The starting design is a 125-residue nanobody modelled against a bacterial MarR family transcriptional regulator. It sits across the target's short strands and neighbouring loops. Nothing here is measured in the laboratory: both the structures and the effects on binding are computed.

Target sequence: MDDESTHEPTLEDFALAISLLVRRIRADAPPELREFSWTQKAVLTRLEKEGAMTSADLARAERIKPQSMSSAIASLVTMGLIERHAHPTDGRQMLIKLSAKGTKLRRTTREAKHAWLAQAITRLNKQEQALLFKAGALIARMVEDERD

Starting nanobody: QVQLVESGGGSVQAGGSLRLSCAASGNVSSLFMMGWFRQGPGKEREGVASINTKTGSTYYTDSVKGRFTISQDNAKNTIYLQMNSLKPEDTAMYFCAGWEDSYDSDDDSGFKKYWGRGTQVTVSS

In silico complex, binder last:
Amino acid sequence: MDDESTHEPTLEDFALAISLLVRRIRADAPPELREFSWTQKAVLTRLEKEGAMTSADLARAERIKPQSMSSAIASLVTMGLIERHAHPTDGRQMLIKLSAKGTKLRRTTREAKHAWLAQAITRLNKQEQALLFKAGALIARMVEDERD
Amino acid sequence: QVQLVESGGGSVQAGGSLRLSCAASGNVSSLFMMGWFRQGPGKEREGVASINTKTGSTYYTDSVKGRFTISQDNAKNTIYLQMNSLKPEDTAMYFCAGWEDSYDSDDDSGFKKYWGRGTQVTVSS
Repeated sequence: MDDESTHEPTLEDFALAISLLVRRIRADAPPELREFSWTQKAVLTRLEKEGAMTSADLARAERIKPQSMSSAIASLVTMGLIERHAHPTDGRQMLIKLSAKGTKLRRTTREAKHAWLAQAITRLNKQEQALLFKAGALIARMVEDERD
Repeated sequence: QVQLVESGGGSVQAGGSLRLSCAASGNVSSLFMMGWFRQGPGKEREGVASINTKTGSTYYTDSVKGRFTISQDNAKNTIYLQMNSLKPEDTAMYFCAGWEDSYDSDDDSGFKKYWGRGTQVTVSS
């Protein structure tokens, strides 16, 4: 019996494939992204996704201690990637938002990450593309259900 | 590019209730926060309540905490201000405000702000 001819995808094969895909996409990320701490990346990603937030809301959303969040915010402000603005209705708080420079960085990073994936997908036939996108939708649903 | 239209103002006796509405139209998906300001006779405009429409976080000025409730209906792009236990000092023109997370370099605040025309609330003794 030929072991290679009877190998079916296992859960381990699937998990490895996902890990390899993520690593490949990240390999094309701009070098600037590699210089940021995990907390700094989380702040930039959250602000890009949800818009301006207070420091307290950011710390809560990322489950990060306030001191660590404050340090990451200060560093990103020094880099010119985010801005602090007075809260319009709560004078004791500041709103944190992406700057124009920060927004451009996030856009170019997203474009660079997706360039390889977009090209790789074009090398698949129509049936394979349809299957891959359906799988992506299933993965997204599985992740959403866990958080509920 | 965003229009805000308030409704629900009027006259009421002290202790009564009113509910203000503010409907947003236009490029409403650009808004991340909406809220209410008021300006009483001979006074400066002050913030009353606001809500971050993305996170749900709310703010109330101290004088209205426990009496006013801000809420939203994202399907209708509308916020509400439920005003209970009204006092004569709540008498003011109430303005809806909206904030856009904008990268427009013309705005020193870092946000583009929109105002409604206001709705009058009068609370009699």

Residues are numbered sequentially along each chain, not by an antibody scheme. In the binder's CDR1, F32 rests on target A52 and L95, and M33 on target H87, P88 and L95. In CDR2, S50, N52 and S57 hydrogen-bond to the target's T89, A52 backbone and D57, respectively. In CDR3, D101 forms a salt bridge with target K97, while F111 covers target A52, H85, L95 and K97. All mutations below are in the binder.

## Variant 1

The predicted binding of N52Q+G110E falls short of the starting design's. N52 and the G110 backbone originally hydrogen-bond to target A52 and K97, respectively. The variant cannot be placed reliably, so its contacts offer no explanation.

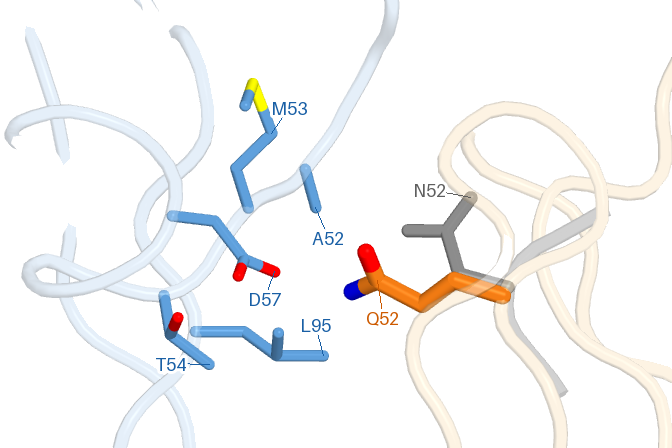
N52Q near target A52, M53 and T54, with the old side chain gray, the new one orange and target residues blue. Dashes in these pictures mark polar contacts in a single prediction; the text goes by what most predictions agree on, which may be fewer bonds.

## Variant 2

Relative to the starting design, T55I+W99F+F111W strengthens the modelled association. Where T55 only grazes target E50, M53 and D57, the more hydrophobic isoleucine settles against them. F99 keeps target P88 and adds T89. The larger W111 reaches target P88 and hydrogen-bonds to the A86 backbone, which phenylalanine's ring cannot do. Fuller packing plausibly outweighs binder M33's lost contact with target L95. All three mutations carry forward.

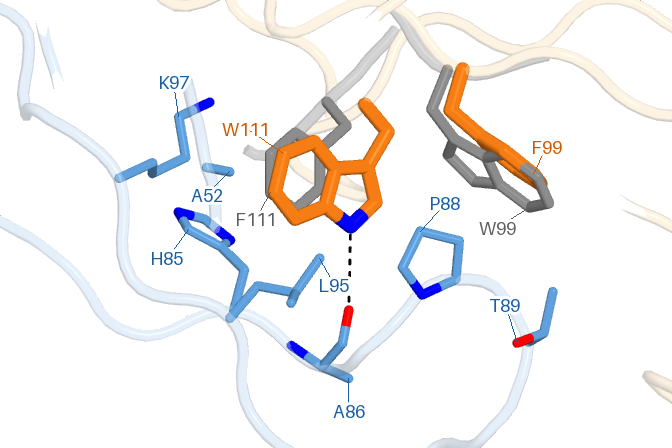
F111W and W99F beside target H85, A86, P88 and T89.

## Variant 3

One would expect S50L+Y59N+Y103Q to bind far more weakly than the best design so far. Leucine lacks the hydroxyl that bonds S50 to target T89. The other mutations remove rings lying against target H87, T89 and D90 (from Y59) and K97 (from Y103). Any of these losses could matter, but no dependable pose emerges.

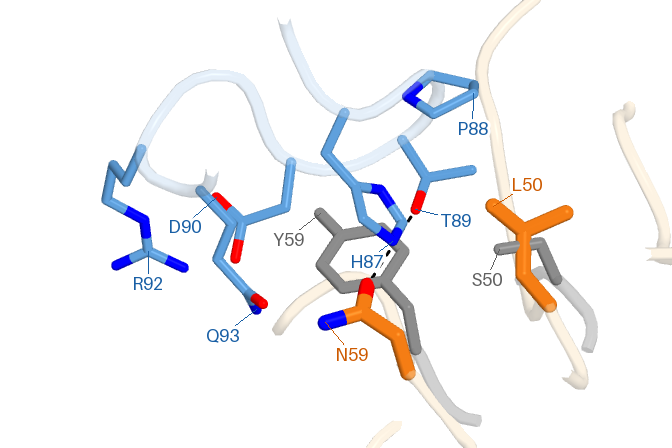
Y59N and S50L beside target H87, T89 and D90.

## Variant 4

S50P+I55V+F99S+W111F may, by prediction, make the binder far less potent than the best design so far. It removes the hydroxyl facing target T89 and shrinks side chains covering target M53 and P88. Reduced packing is a possible cause, though the variant's placement is uncertain.

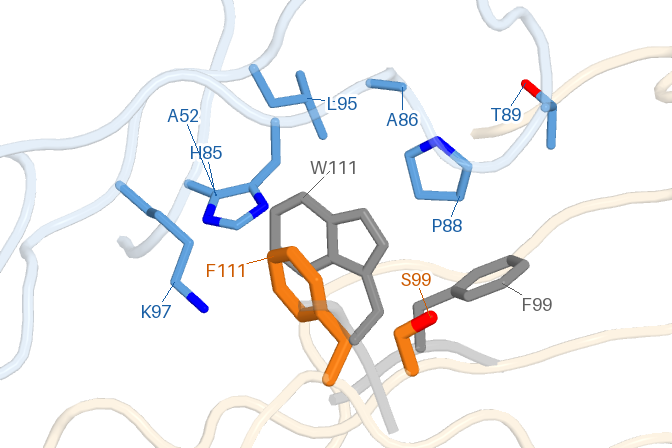
W111F and F99S, overlaid on the earlier design's pose, near target H85, P88 and L95.

## Variant 5

The D108S+G110P variant shows improved binding in the model. Binder position 108 makes no lasting contact before or after. P110 retains the backbone hydrogen bond to target K97 and adds packing against H85; proline may also stiffen CDR3. Binder D101 gains a hydrogen bond to the target's A52 backbone and Y103 one to target E83, while W111 loses its bond to target A86. Both mutations are kept.

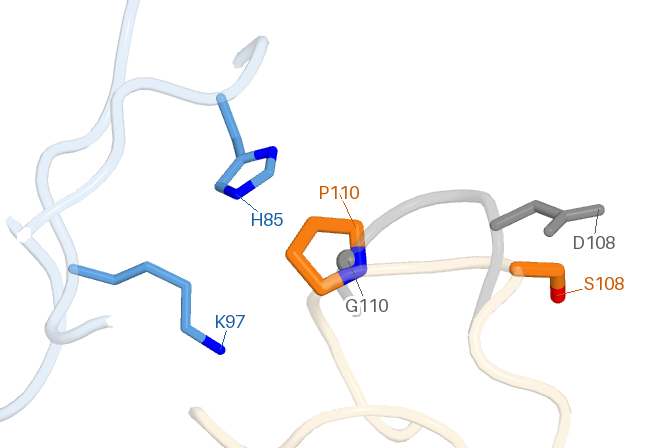
G110P and D108S with target H85 and K97.

## Variant 6

Given S57T+Y103T+W111L, the nanobody is predicted to bind far worse. Of the broad patch under W111, leucine touches only target K97. Binder T103 trades tyrosine's hydrogen bond to target E83 for a backbone bond to the target's own T103, while binder T57 still bonds to target D57. Lost aromatic coverage seems the likeliest explanation.

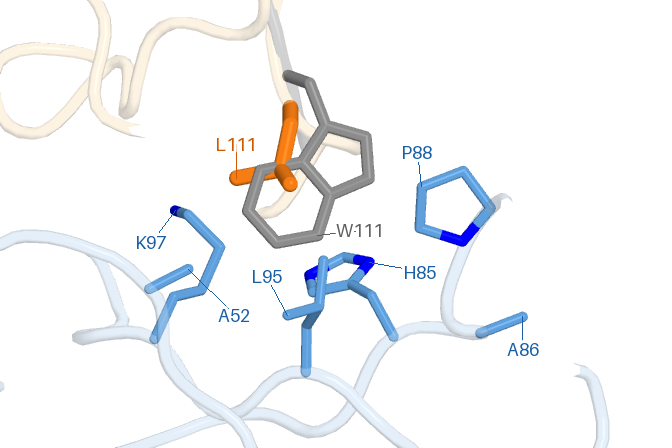
W111L against target A52, H85, P88, L95 and K97.

## Variant 7

In computed binding, F32Q+S57T+F99L greatly underperforms the best design so far. Polar glutamine replaces a ring on hydrophobic target A52 and L95, leucine replaces the ring on target P88, and threonine adds bulk beside target D57. Without a trustworthy pose, the new contacts are unknown.

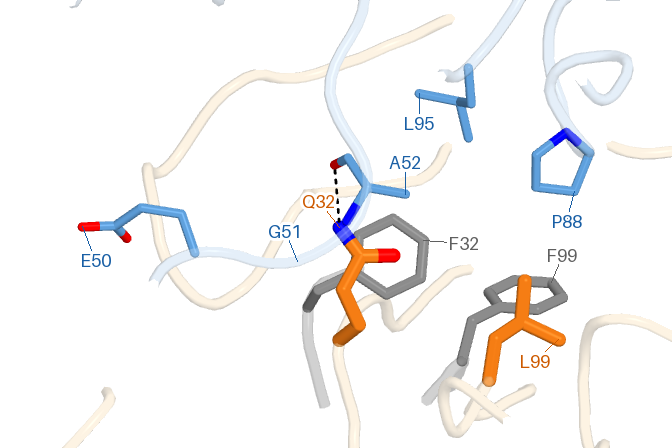
F32Q and F99L near target A52, P88 and L95.

## Variant 8

Relative to the best design so far, F32L+I55P sharply weakens the predicted association. Leucine stays hydrophobic but lacks F32's flat ring. Proline replaces the isoleucine lying on target M53 and D57 and could distort CDR2. The model settles on no clear arrangement to check either idea.

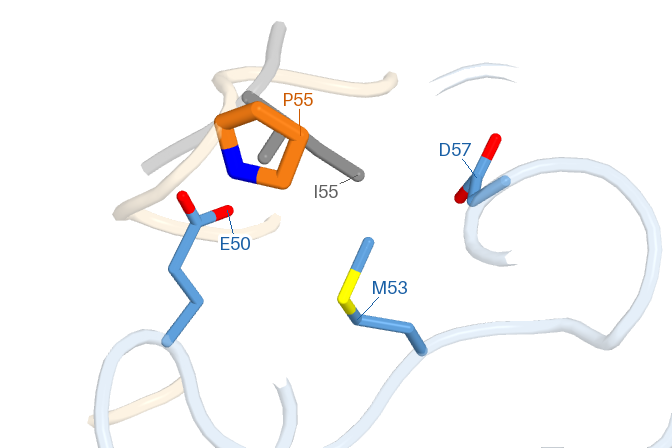
I55P beside target E50, M53 and D57.

## Variant 9

One would expect M33L+F99Q+S102E+P110T to bind much more weakly than the best design so far. Binder M33 and F99 previously meet target P88, P110 meets target H85, and S102 skims target K97. Losing the phenylalanine and proline rings may loosen this fit, although the variant has no reliable placement.

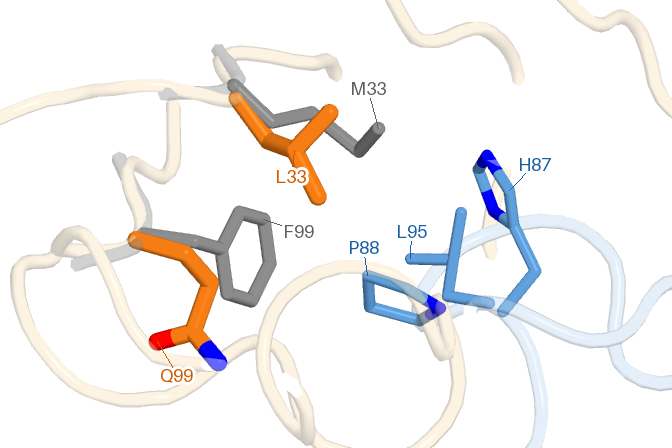
M33L and F99Q, overlaid on the earlier design's pose, near target H87, P88 and L95.

## Variant 10

F32H+P110G is predicted to leave the binder far less potent, and its position on the target is unresolved. Glycine gives up proline's packing on target H85, but earlier designs dock with it. Suspicion therefore also falls on histidine, a more polar partner for target A52 and L95.

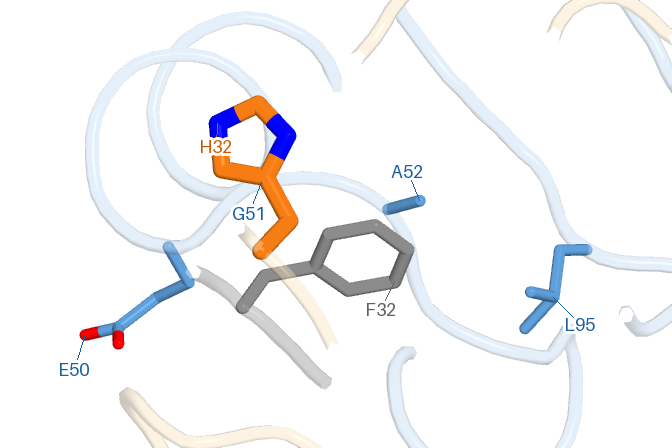
F32H near target G51, A52 and L95.

## Variant 11

The D101K+S102D+W111Y variant shows reduced binding in the model. Reversing the charge at binder position 101 removes the salt bridge to target K97 and the hydrogen bond to target A52, leaving contact with G51. Y111 touches only target L95. New contacts, including a backbone hydrogen bond from binder D102 to target K97, apparently fail to compensate.

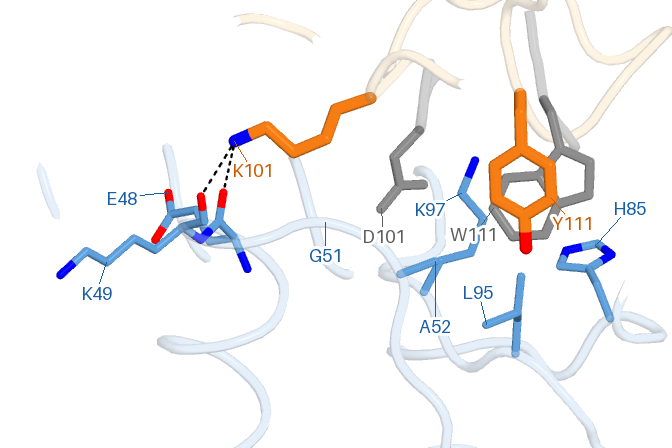
W111Y and D101K among target G51, A52, L95 and K97.

## Variant 12

With F32V+I55K+S57Y+P110E, the nanobody is expected to bind far worse. Valine offers target A52 and L95 less surface, charges replace nonpolar contacts with target M53 and H85, and tyrosine may crowd target D57. These remain inferences, since no convincing complex is found.

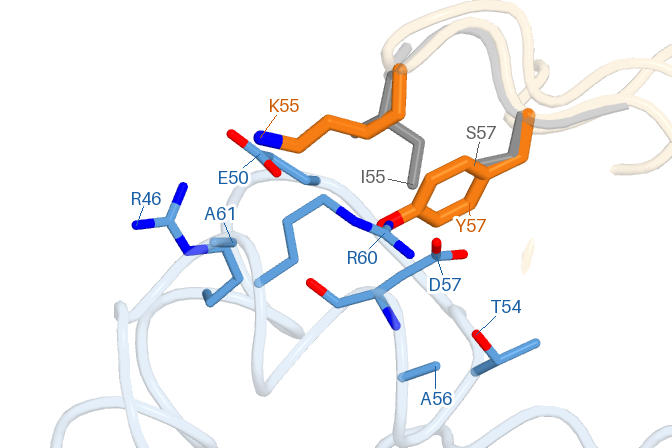
I55K and S57Y, overlaid on the earlier design's pose, near target E50, D57 and R60.

## Variant 13

The predicted binding of F32L+D101S falls far below that of the best design so far. The ring on target A52 and L95 is gone, and neutral serine cannot form a salt bridge with target K97. Both losses may contribute; the resulting pose is too uncertain to interpret.

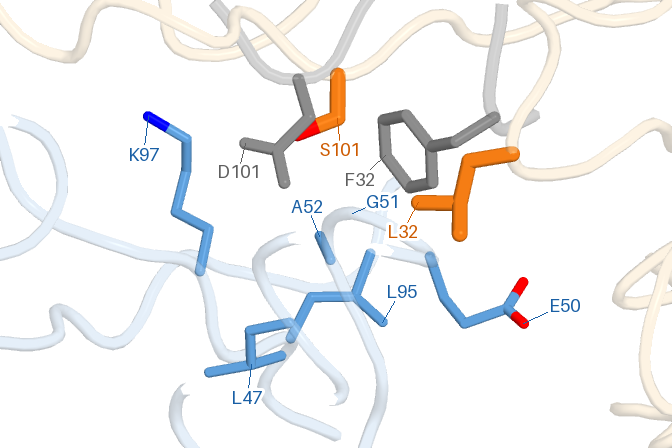
D101S and F32L beside target A52, L95 and K97.

## Variant 14

Relative to the best design so far, F32P+S57T+D101F greatly weakens the computed association. The same ring and salt bridge are sacrificed, alongside an added methyl group near target D57. Hydrophobic bulk probably cannot replace the charge facing target K97, though no firm pose confirms this.

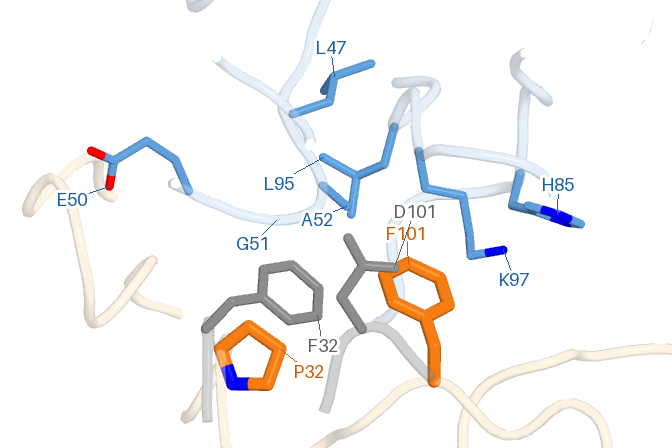
D101F and F32P near target G51, A52, L95 and K97.

## Variant 15

One would expect S57T+Y59M to bind far more weakly than the best design so far. Binder T57 keeps its hydrogen bond to target D57 and adds packing. M59 still touches target H87 and Q93 and reaches D90, but loses tyrosine's contact with target T54 and hydrogen bond to D57. The missing tyrosine may explain the drop, although threonine cannot be cleared.

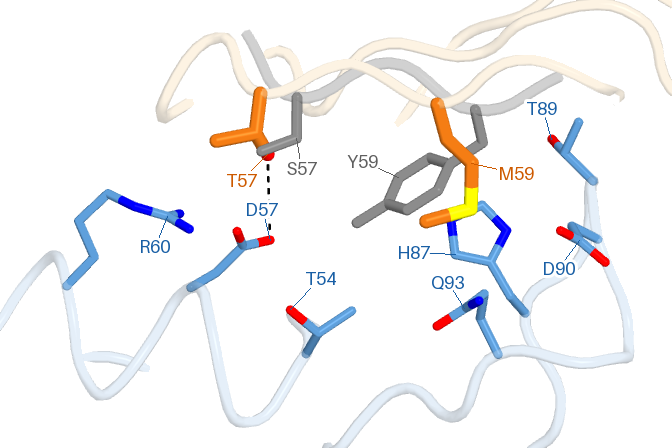
Y59M and S57T beside target T54, D57, H87 and Q93.

## Variant 16

M33L+N52Q+T53L+S102V is predicted to make the binder more potent than the best design so far. The longer Q52 hydrogen-bonds to the target backbone at E50 as well as A52. L33 preserves packing on target H87 and P88, and binder F37 now reaches P88 too. As before, binder position 53 has no stable contact and 102 only brushes target K97. The added contacts may account for the gain, but no mutation is isolated. All four are kept.

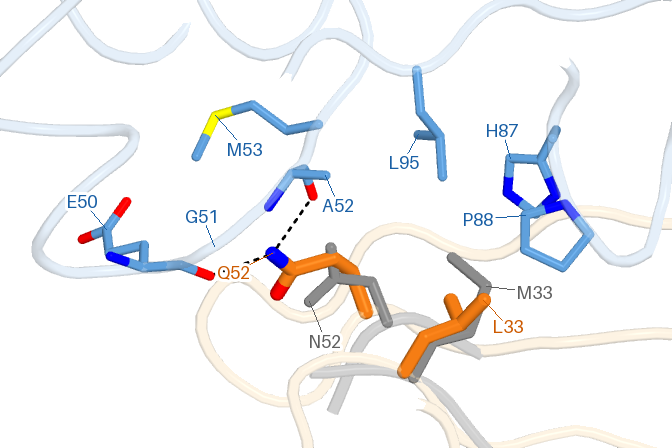
M33L and N52Q with target E50, A52, H87 and P88.

## The resulting design

Variant 16 is the overall best, carrying M33L+N52Q+T53L+T55I+W99F+S102V+D108S+G110P+F111W. Its predicted binding is far better than the starting design's, with moderate confidence in the modelled interface.

Final sequence: QVQLVESGGGSVQAGGSLRLSCAASGNVSSLFLMGWFRQGPGKEREGVASIQLKIGSTYYTDSVKGRFTISQDNAKNTIYLQMNSLKPEDTAMYFCAGFEDVYDSDDSSPWKKYWGRGTQVTVSS

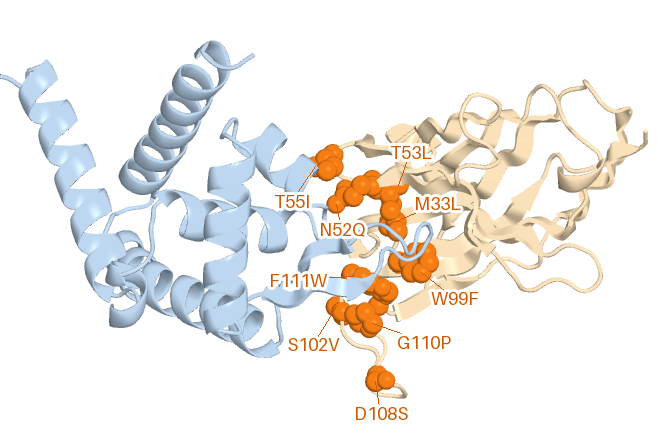
The whole final complex, with the target pale blue, the binder pale orange and side chains that differ from the start as orange spheres.

## What this target wants

The predictions favor nonpolar coverage of target A52, H85, P88 and L95, supplied by aromatic binder residues F32, F99 and W111 together with L33 and P110. Binder I55 extends this packing to target M53.

Around that patch, they favor well-matched polar groups: binder D101 opposite target K97, Q52 reaching the target backbone, small hydroxyls at S50 and S57 for target T89 and D57, and tyrosines at 59 and 103 for target D57 and E83.

They disfavor replacing binder F32, shrinking W111, or removing D101's charge or Y59's ring, and S57T appears only in losing variants. Because mutations always come in groups, these preferences are inferences: N52Q and M33L each appear in a losing variant as well as in the best design.